Scientist: The target is a hemerythrin-like domain-containing protein from Alphaproteobacteria: MTFAADLILSSNVPFIKQGHPLIAKYVDEICEELACRKPLNEILAKIDQLMEDIEPYLLCKSECQAKHNCEPHIYPHDILQRLIDLRNTLSSFGDSMPPSVAVLETRQWAQLHIFSDDIHCQHCAKVLPKQ

The starting minibinder is: SEARRLVRRIERLLKEVEEEGEGPSPELIGEFAKVIMEFARISGSPNAKTYIRMLKRAAETGTDDVRETAKFIARRILKENQ

The two are predicted to dock like this:
Amino acid sequence: MTFAADLILSSNVPFIKQGHPLIAKYVDEICEELACRKPLNEILAKIDQLMEDIEPYLLCKSECQAKHNCEPHIYPHDILQRLIDLRNTLSSFGDSMPPSVAVLETRQWAQLHIFSDDIHCQHCAKVLPKQ
Amino acid sequence: SEARRLVRRIERLLKEVEEEGEGPSPELIGEFAKVIMEFARISGSPNAKTYIRMLKRAAETGTDDVRETAKFIARRILKENQ
């Protein structure tokens, strides 16, 4: 099941070019494991890995916002907090949450806070190929 | 109380939605989600904000996602209030 790969922003901005494929891979793997009803502890561990691996992307995004006076859509700390909230939701409801609901929640985190947010960044828009 | 009345409406709507399987009208699904949202806003449930967020996000992707999310939340609400 390929959701996030279609949302990757085509960009020369290094943190987007490097970060979006990494985050997309994690999101698609987590969603696949949820859909296949893999053990919850394995899925939560993969989310924990994403939390660790997303840090360079978040730092670069914060630097870009500060250096280029990008319009603040969501702060990088809040992006991480929303991932923590997702982890807590999945852990708290466990098997009582249908896989389709869990997949939706995971995809919505990525779509709303990563892929859609970076499209609206004024700096990122200026560095895309000429319109 | 208003909360208890809303729980009873949620129970009835859940039964209607479940009996129609994947066939309930978008209007019925919309009413179901609206009643759940109304309950969540007044209930004081520790999960109320999570329920509201889940339904709002499901609405952005379509009626099937709203149906499944609302059914899950309704079952949790009934368990929490029984």

Colleague: Every structure and outcome here comes from a computed prediction of the interface, not from measurement.

Scientist: Would ordering M54L, F72Y and R76K together give me a better binder than I have now?

Colleague: No, a worse one is predicted, so the starting design stays. Position 54 is in the binder's helix 3, and 72 and 76 are in helix 4. The substitutions are conservative, but neither design has a reliable placement on the target, so contacts can't explain the drop.

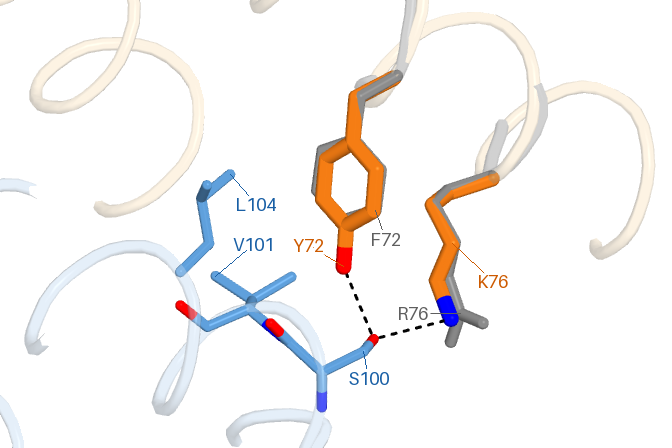
F72Y and R76K near target S100, V101 and L104, with the old binder laid onto the new pose, old side chains in gray, new ones in orange and target residues in blue. The close-ups each come from a single predicted structure, whose polar contacts are dashed; some don't hold up in repeat predictions, and the text doesn't count them.

Scientist: Is S45D with R76E neutral as far as binding goes?

Colleague: No, it's predicted to be beneficial, and becomes the best design so far. The binder now takes a defined position. Its loop residue D45 makes no lasting contact, while E76 grazes target F93 and S96. Both substitutions make the binder more negative. The charge reversal at 76 is the one at the interface, but this trial doesn't separate them.

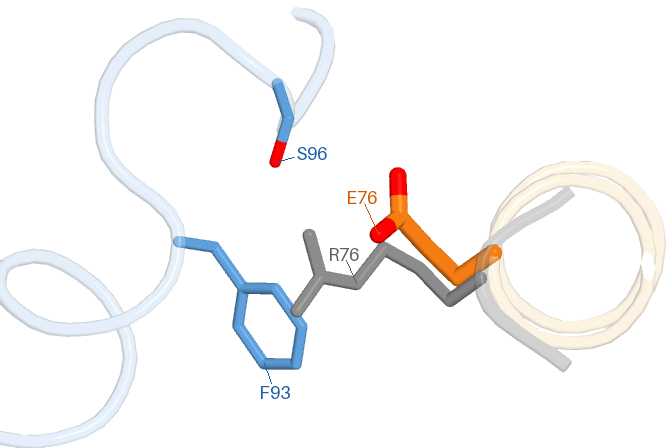
R76E with target F93 and S96.

Scientist: Estimate whether A40L improves, impairs or maintains binding.

Colleague: It likely maintains it, going by the prediction, and isn't kept. Neither side chain at this helix 2 position engages the target steadily. A hydrogen bond appears between binder R57 and target H113, with no evident benefit.

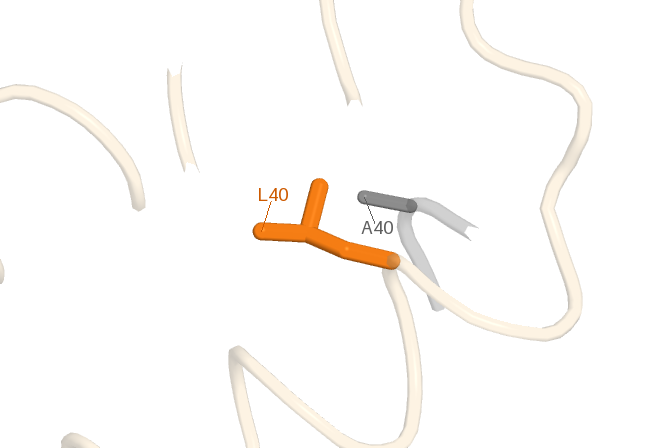
A40L, with no target residue close enough to be drawn.

Scientist: Does N47V weaken the interaction?

Colleague: Yes, the predicted interaction is far weaker. Binder N47 sits in a loop against target F93, and with valine the binder's placement becomes uncertain. Valine is more hydrophobic, but it branches close to the backbone, which may not suit this loop.

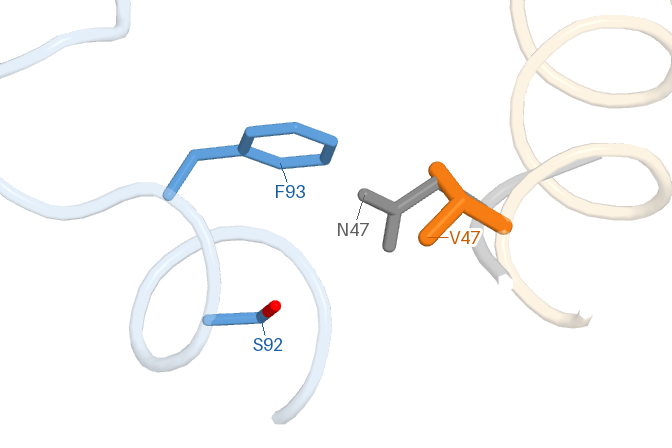
N47V laid onto the earlier design's pose, with target S92 and F93.

Scientist: Gain, loss or no change from D65G?

Colleague: A large predicted loss. D65, in the binder's helix 4, rests against target L104, and the variant has no dependable binding mode. Glycine removes that side chain and may also loosen the helix.

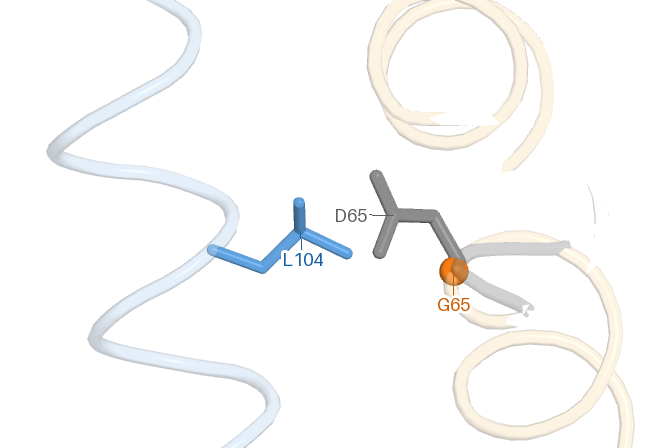
D65G laid onto the earlier design's pose, with target L104.

Scientist: Would E76M give me a better binder?

Colleague: No, it's expected to bind worse. Binder E76 only brushes target F93 and S96, yet methionine leaves the docking uncertain. That suggests the glutamate's charge or polarity is worth more here than added hydrophobic surface.

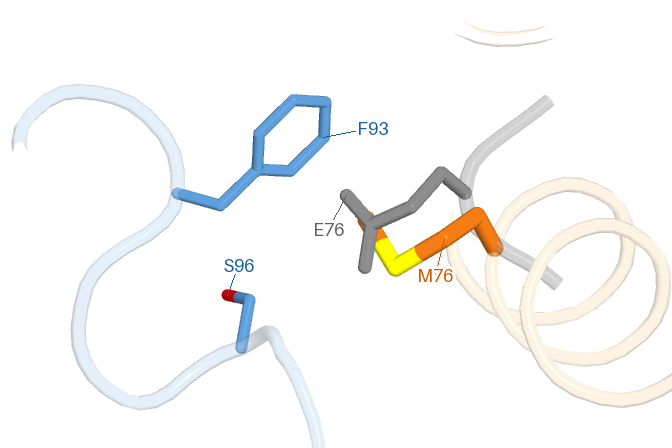
E76M with target F93 and S96.

Scientist: Is the combination of M54L, A58I and F72H neutral?

Colleague: No, it's predicted to be very detrimental. In the binder's helix 3, M54 lies against target E105 and A58 just reaches target Q108. Binder F72 nestles among target F93, M97, P98 and V101. The variant has no clear placement. A polar histidine plausibly suits that hydrophobic patch poorly, though any of the three could be responsible.

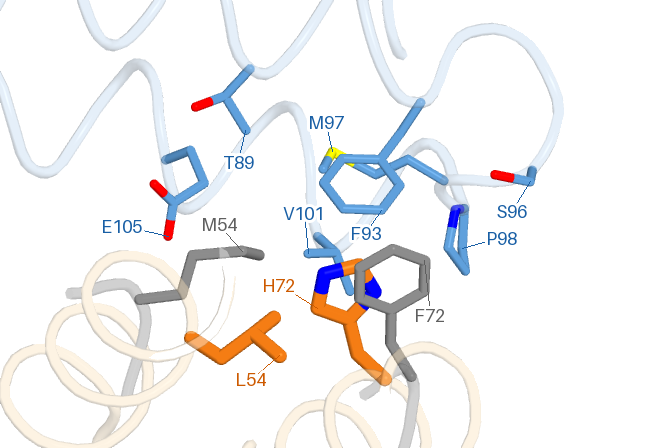
F72H and M54L laid onto the earlier design's pose, with target T89, F93, S96, M97, P98, V101 and E105.

Scientist: What's your estimate for N47H with G62S?

Colleague: Predicted binding is maintained, and the pair isn't carried forward. Both are in binder loops. Histidine leans on target F93 as asparagine does, and position 62 has no persistent contact either way. Binder R57 gains a salt bridge with target E105, without an overall advantage.

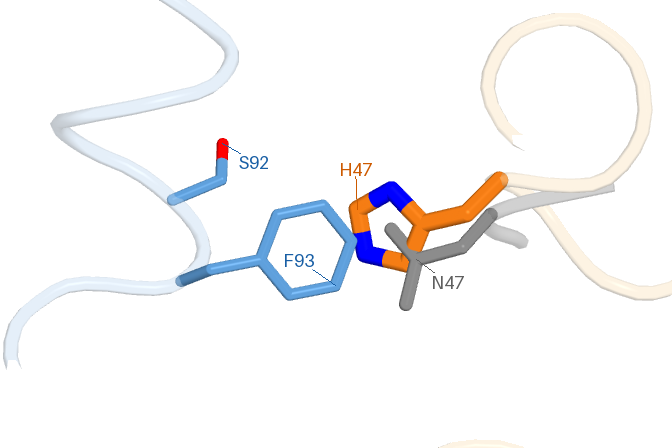
N47H with target S92 and F93.

Scientist: Do F72L and E76N together weaken the interaction?

Colleague: Yes, severely in the prediction, and the binder loses its defined position. Leucine may cover the target's F93, M97, P98 and V101 less fully than the phenyl ring does, while asparagine removes the charge beside target F93 and S96. Their shares of the loss are unknown.

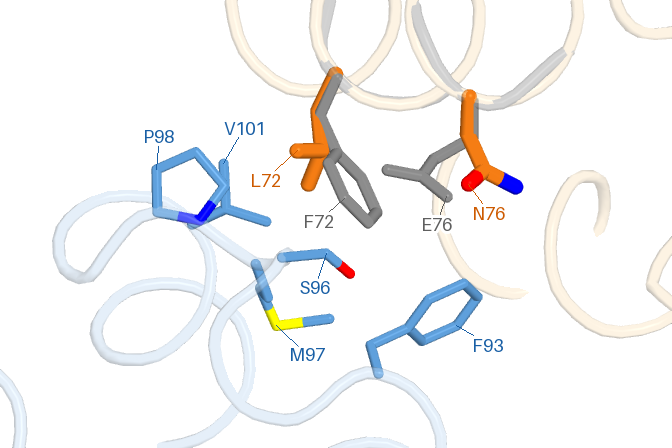
F72L and E76N laid onto the earlier design's pose, with target F93, S96, M97, P98 and V101.

Scientist: Gain, loss or no change from N47R with Y51L?

Colleague: A predicted loss. The binder's loop residue N47 and helix 3 residue Y51 both press on target F93, and the variant docks unreliably. Either the long, charged arginine or the missing aromatic ring could disturb that cluster.

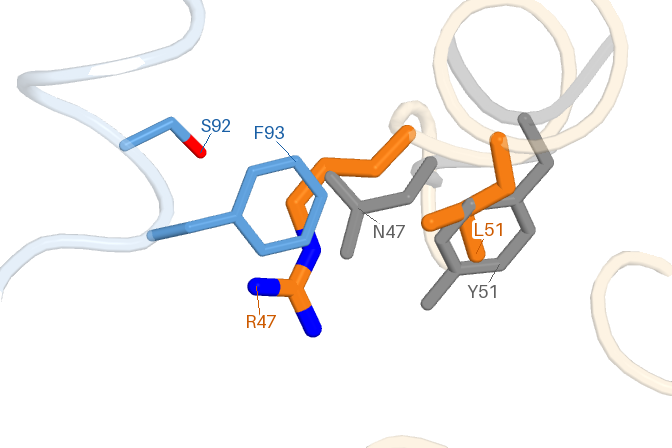
N47R and Y51L with target S92 and F93.

Scientist: Would ordering T50E with D65V get me a better binder?

Colleague: No, a far worse one is predicted, with no trustworthy placement. T50, in the binder's helix 3, lightly touches target T89 and F93, and a glutamate there might be repelled by target D85. Valine also replaces the aspartate resting on target L104, so the cause is ambiguous.

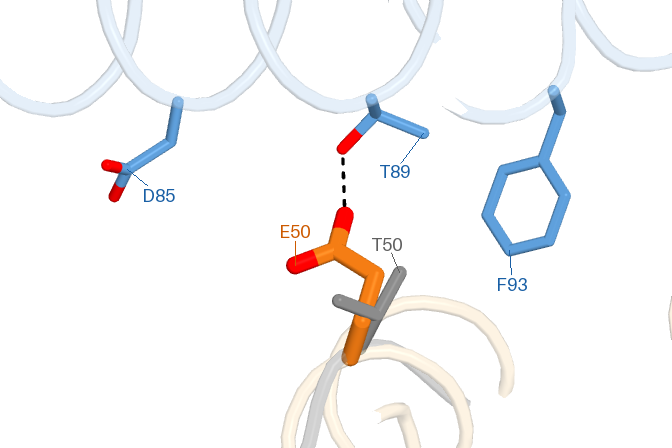
T50E with target D85, T89 and F93.

Scientist: Are A58V, F72W and E76P neutral when combined?

Colleague: No, they're computed to be highly detrimental, and the docking becomes uncertain. Valine adds bulk near target Q108, tryptophan may be too large for the patch around target M97, and proline could distort the binder's helix 4 as well as removing the glutamate near target S96. None is tested alone.

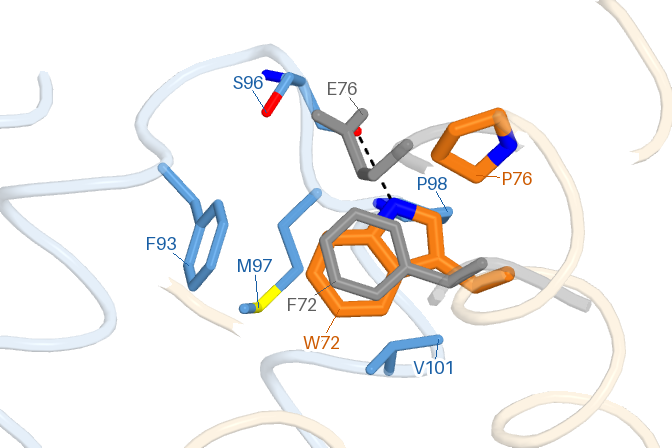
F72W and E76P with target F93, S96, M97, P98 and V101.

Scientist: Estimate the effect of M54S, D65L and T69L together.

Colleague: They're expected to impair binding greatly. Serine shortens the side chain that meets target E105. In the binder's helix 4, D65 lies against target L104 and T69 skims it. Leucines might seem natural partners for L104, but the variant has no reliable placement in which to judge them.

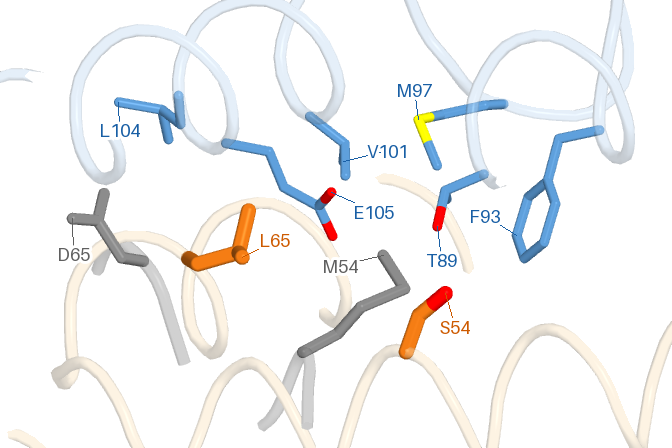
D65L and M54S with target T89, F93, M97, V101, L104 and E105.

Scientist: Does combining T50A, M54Y and T69W weaken the interaction?

Colleague: Yes, the modelled interaction is much weaker, with no clear binding mode. Alanine trims the side chain near target T89 and F93, while large rings replace those beside target E105 and L104. Crowding is a possible cause.

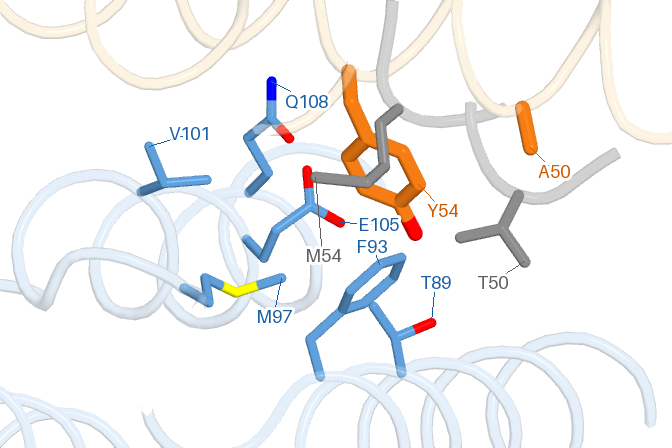
M54Y and T50A laid onto the earlier design's pose, with target T89, F93, M97, V101, E105 and Q108.

Scientist: Gain, loss or no change from M54R alone?

Colleague: A large predicted loss. Since binder M54 contacts target E105, arginine might be expected to form a salt bridge, but the placement becomes uncertain instead. Target M97, V101 and L104 are nearby, so I infer that the site suits a flexible, nonpolar side chain better than a charged one.

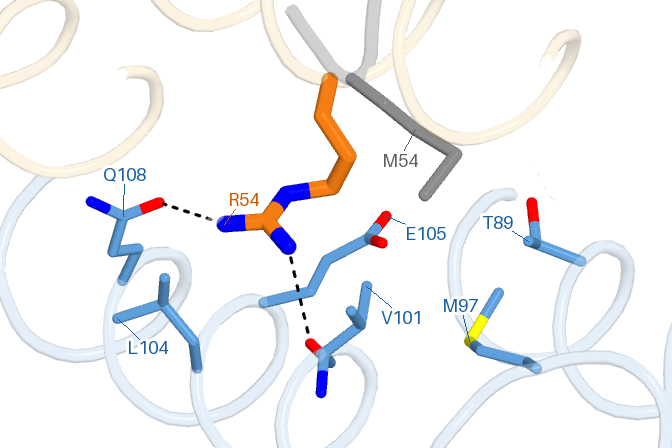
M54R with target T89, M97, V101, L104, E105 and Q108.

Scientist: Would R53S, D65F and K79Y together give me a better binder?

Colleague: No, a much worse one is predicted, without a dependable docking. R53, in the binder's helix 3, hydrogen bonds to target T89 and forms a salt bridge with target E105, and serine has neither its reach nor its charge. The new helix 4 rings could contribute too, replacing D65 against target L104 and K79 at the edge of target S96.

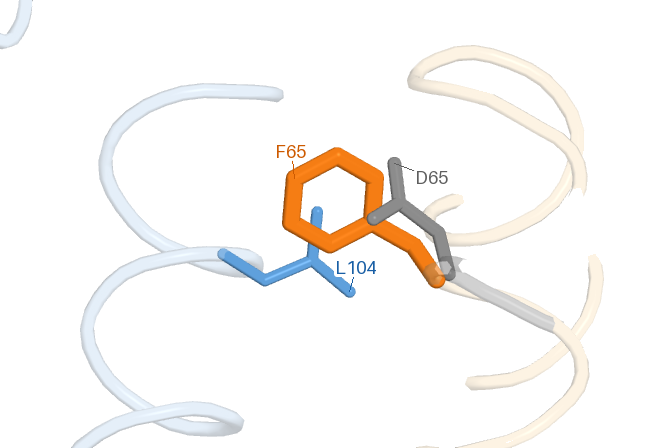
D65F laid onto the earlier design's pose, with target L104.

Scientist: Is E11R with N47H and Y51F a neutral change?

Colleague: No, it's predicted to be beneficial, and all three join the best design so far. Binder H47 and F51 keep their predecessors' packing against target F93, and position 11, in helix 1, has no steady contact before or after. Binder F72 gains contact with target S96, while binder T61 loses its hydrogen bond to target Q108. Dropping the tyrosine hydroxyl may suit the nonpolar F93, but no variant isolates that.

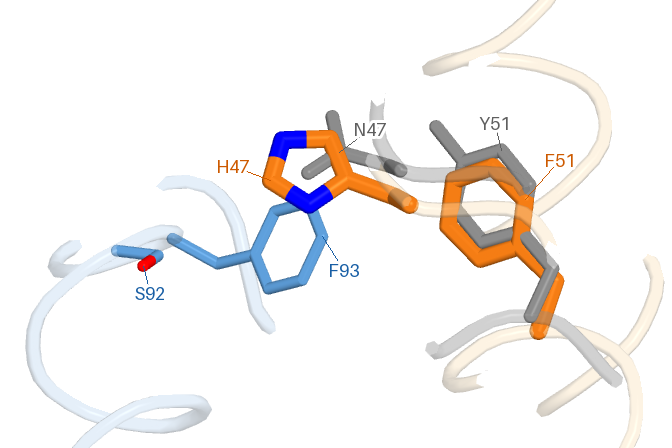
N47H and Y51F with target S92 and F93.

Scientist: Estimate whether R57G improves, impairs or maintains binding.

Colleague: Predicted binding improves greatly, making this the best design so far. R57, in the binder's helix 3, lies against target Q108 and L112, but also close to the positive target R82. Glycine only grazes Q108 and L112. Meanwhile binder T50 settles against target T89, and binder T61 regains its hydrogen bond to Q108 and meets L112, although binder F72 loses target S96. Removing repulsion or bulk probably lets the helix seat better.

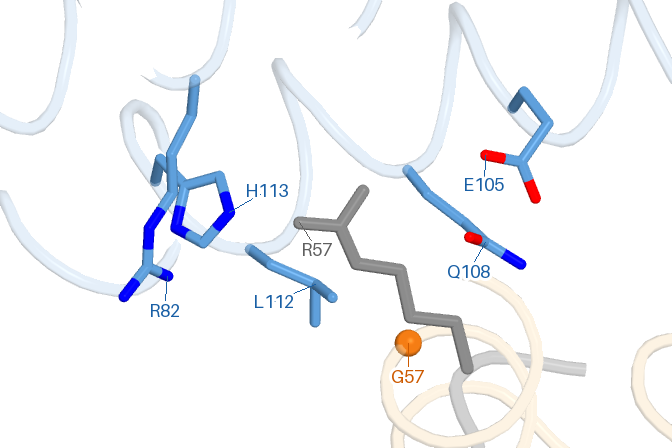
R57G with target R82, E105, Q108, L112 and H113.

Scientist: Does G57N weaken the interaction?

Colleague: No, the predicted interaction is essentially unaffected, and glycine stays. Asparagine rests on target L112, whereas glycine lightly touches both it and target Q108. This suggests the earlier gain comes from losing arginine more than from anything unique to glycine.

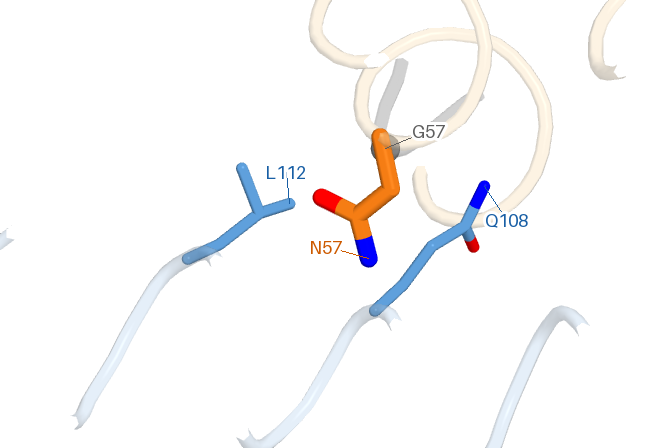
G57N with target Q108 and L112.

Scientist: Which design is best overall?

Colleague: The one carrying E11R, S45D, N47H, Y51F, R57G and R76E. It's predicted to bind far better than the start, with a confidently modelled interface: SEARRLVRRIRRLLKEVEEEGEGPSPELIGEFAKVIMEFARISGDPHAKTFIRMLKGAAETGTDDVRETAKFIAREILKENQ

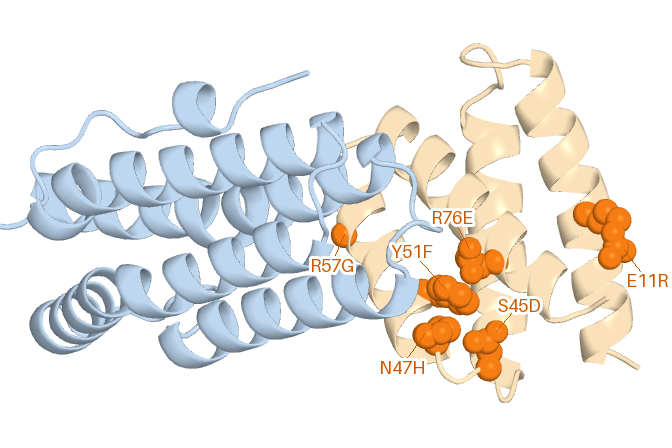
The whole final complex, with the target in pale blue, the binder in pale orange and side chains that differ from the start as orange spheres.

Scientist: So what does this target want from a binder?

Colleague: The predictions favor aromatic packing around target F93. Binder H47, F51 and F72 all meet it, and F72 also covers target M97, P98 and V101. Asparagine or histidine serves at 47, and tyrosine or phenylalanine at 51. Glutamate is favored at 76, where it finally lies against F93 and hydrogen bonds to target S96.

Along the binder's helix 3, they favor methionine at 54 against target E105 and a small, uncharged residue at 57. Binder T50 and R53 meet target T89 and D85 respectively, binder E60 and T61 contact target L112, and T61 hydrogen bonds to target Q108.

They argue against arginine at binder positions 54 or 57, valine at 47, glycine at 65 and methionine at 76. Every variant replacing binder M54, D65 or F72 is predicted to bind worse, so these are best retained, although F72 only ever changes alongside other residues.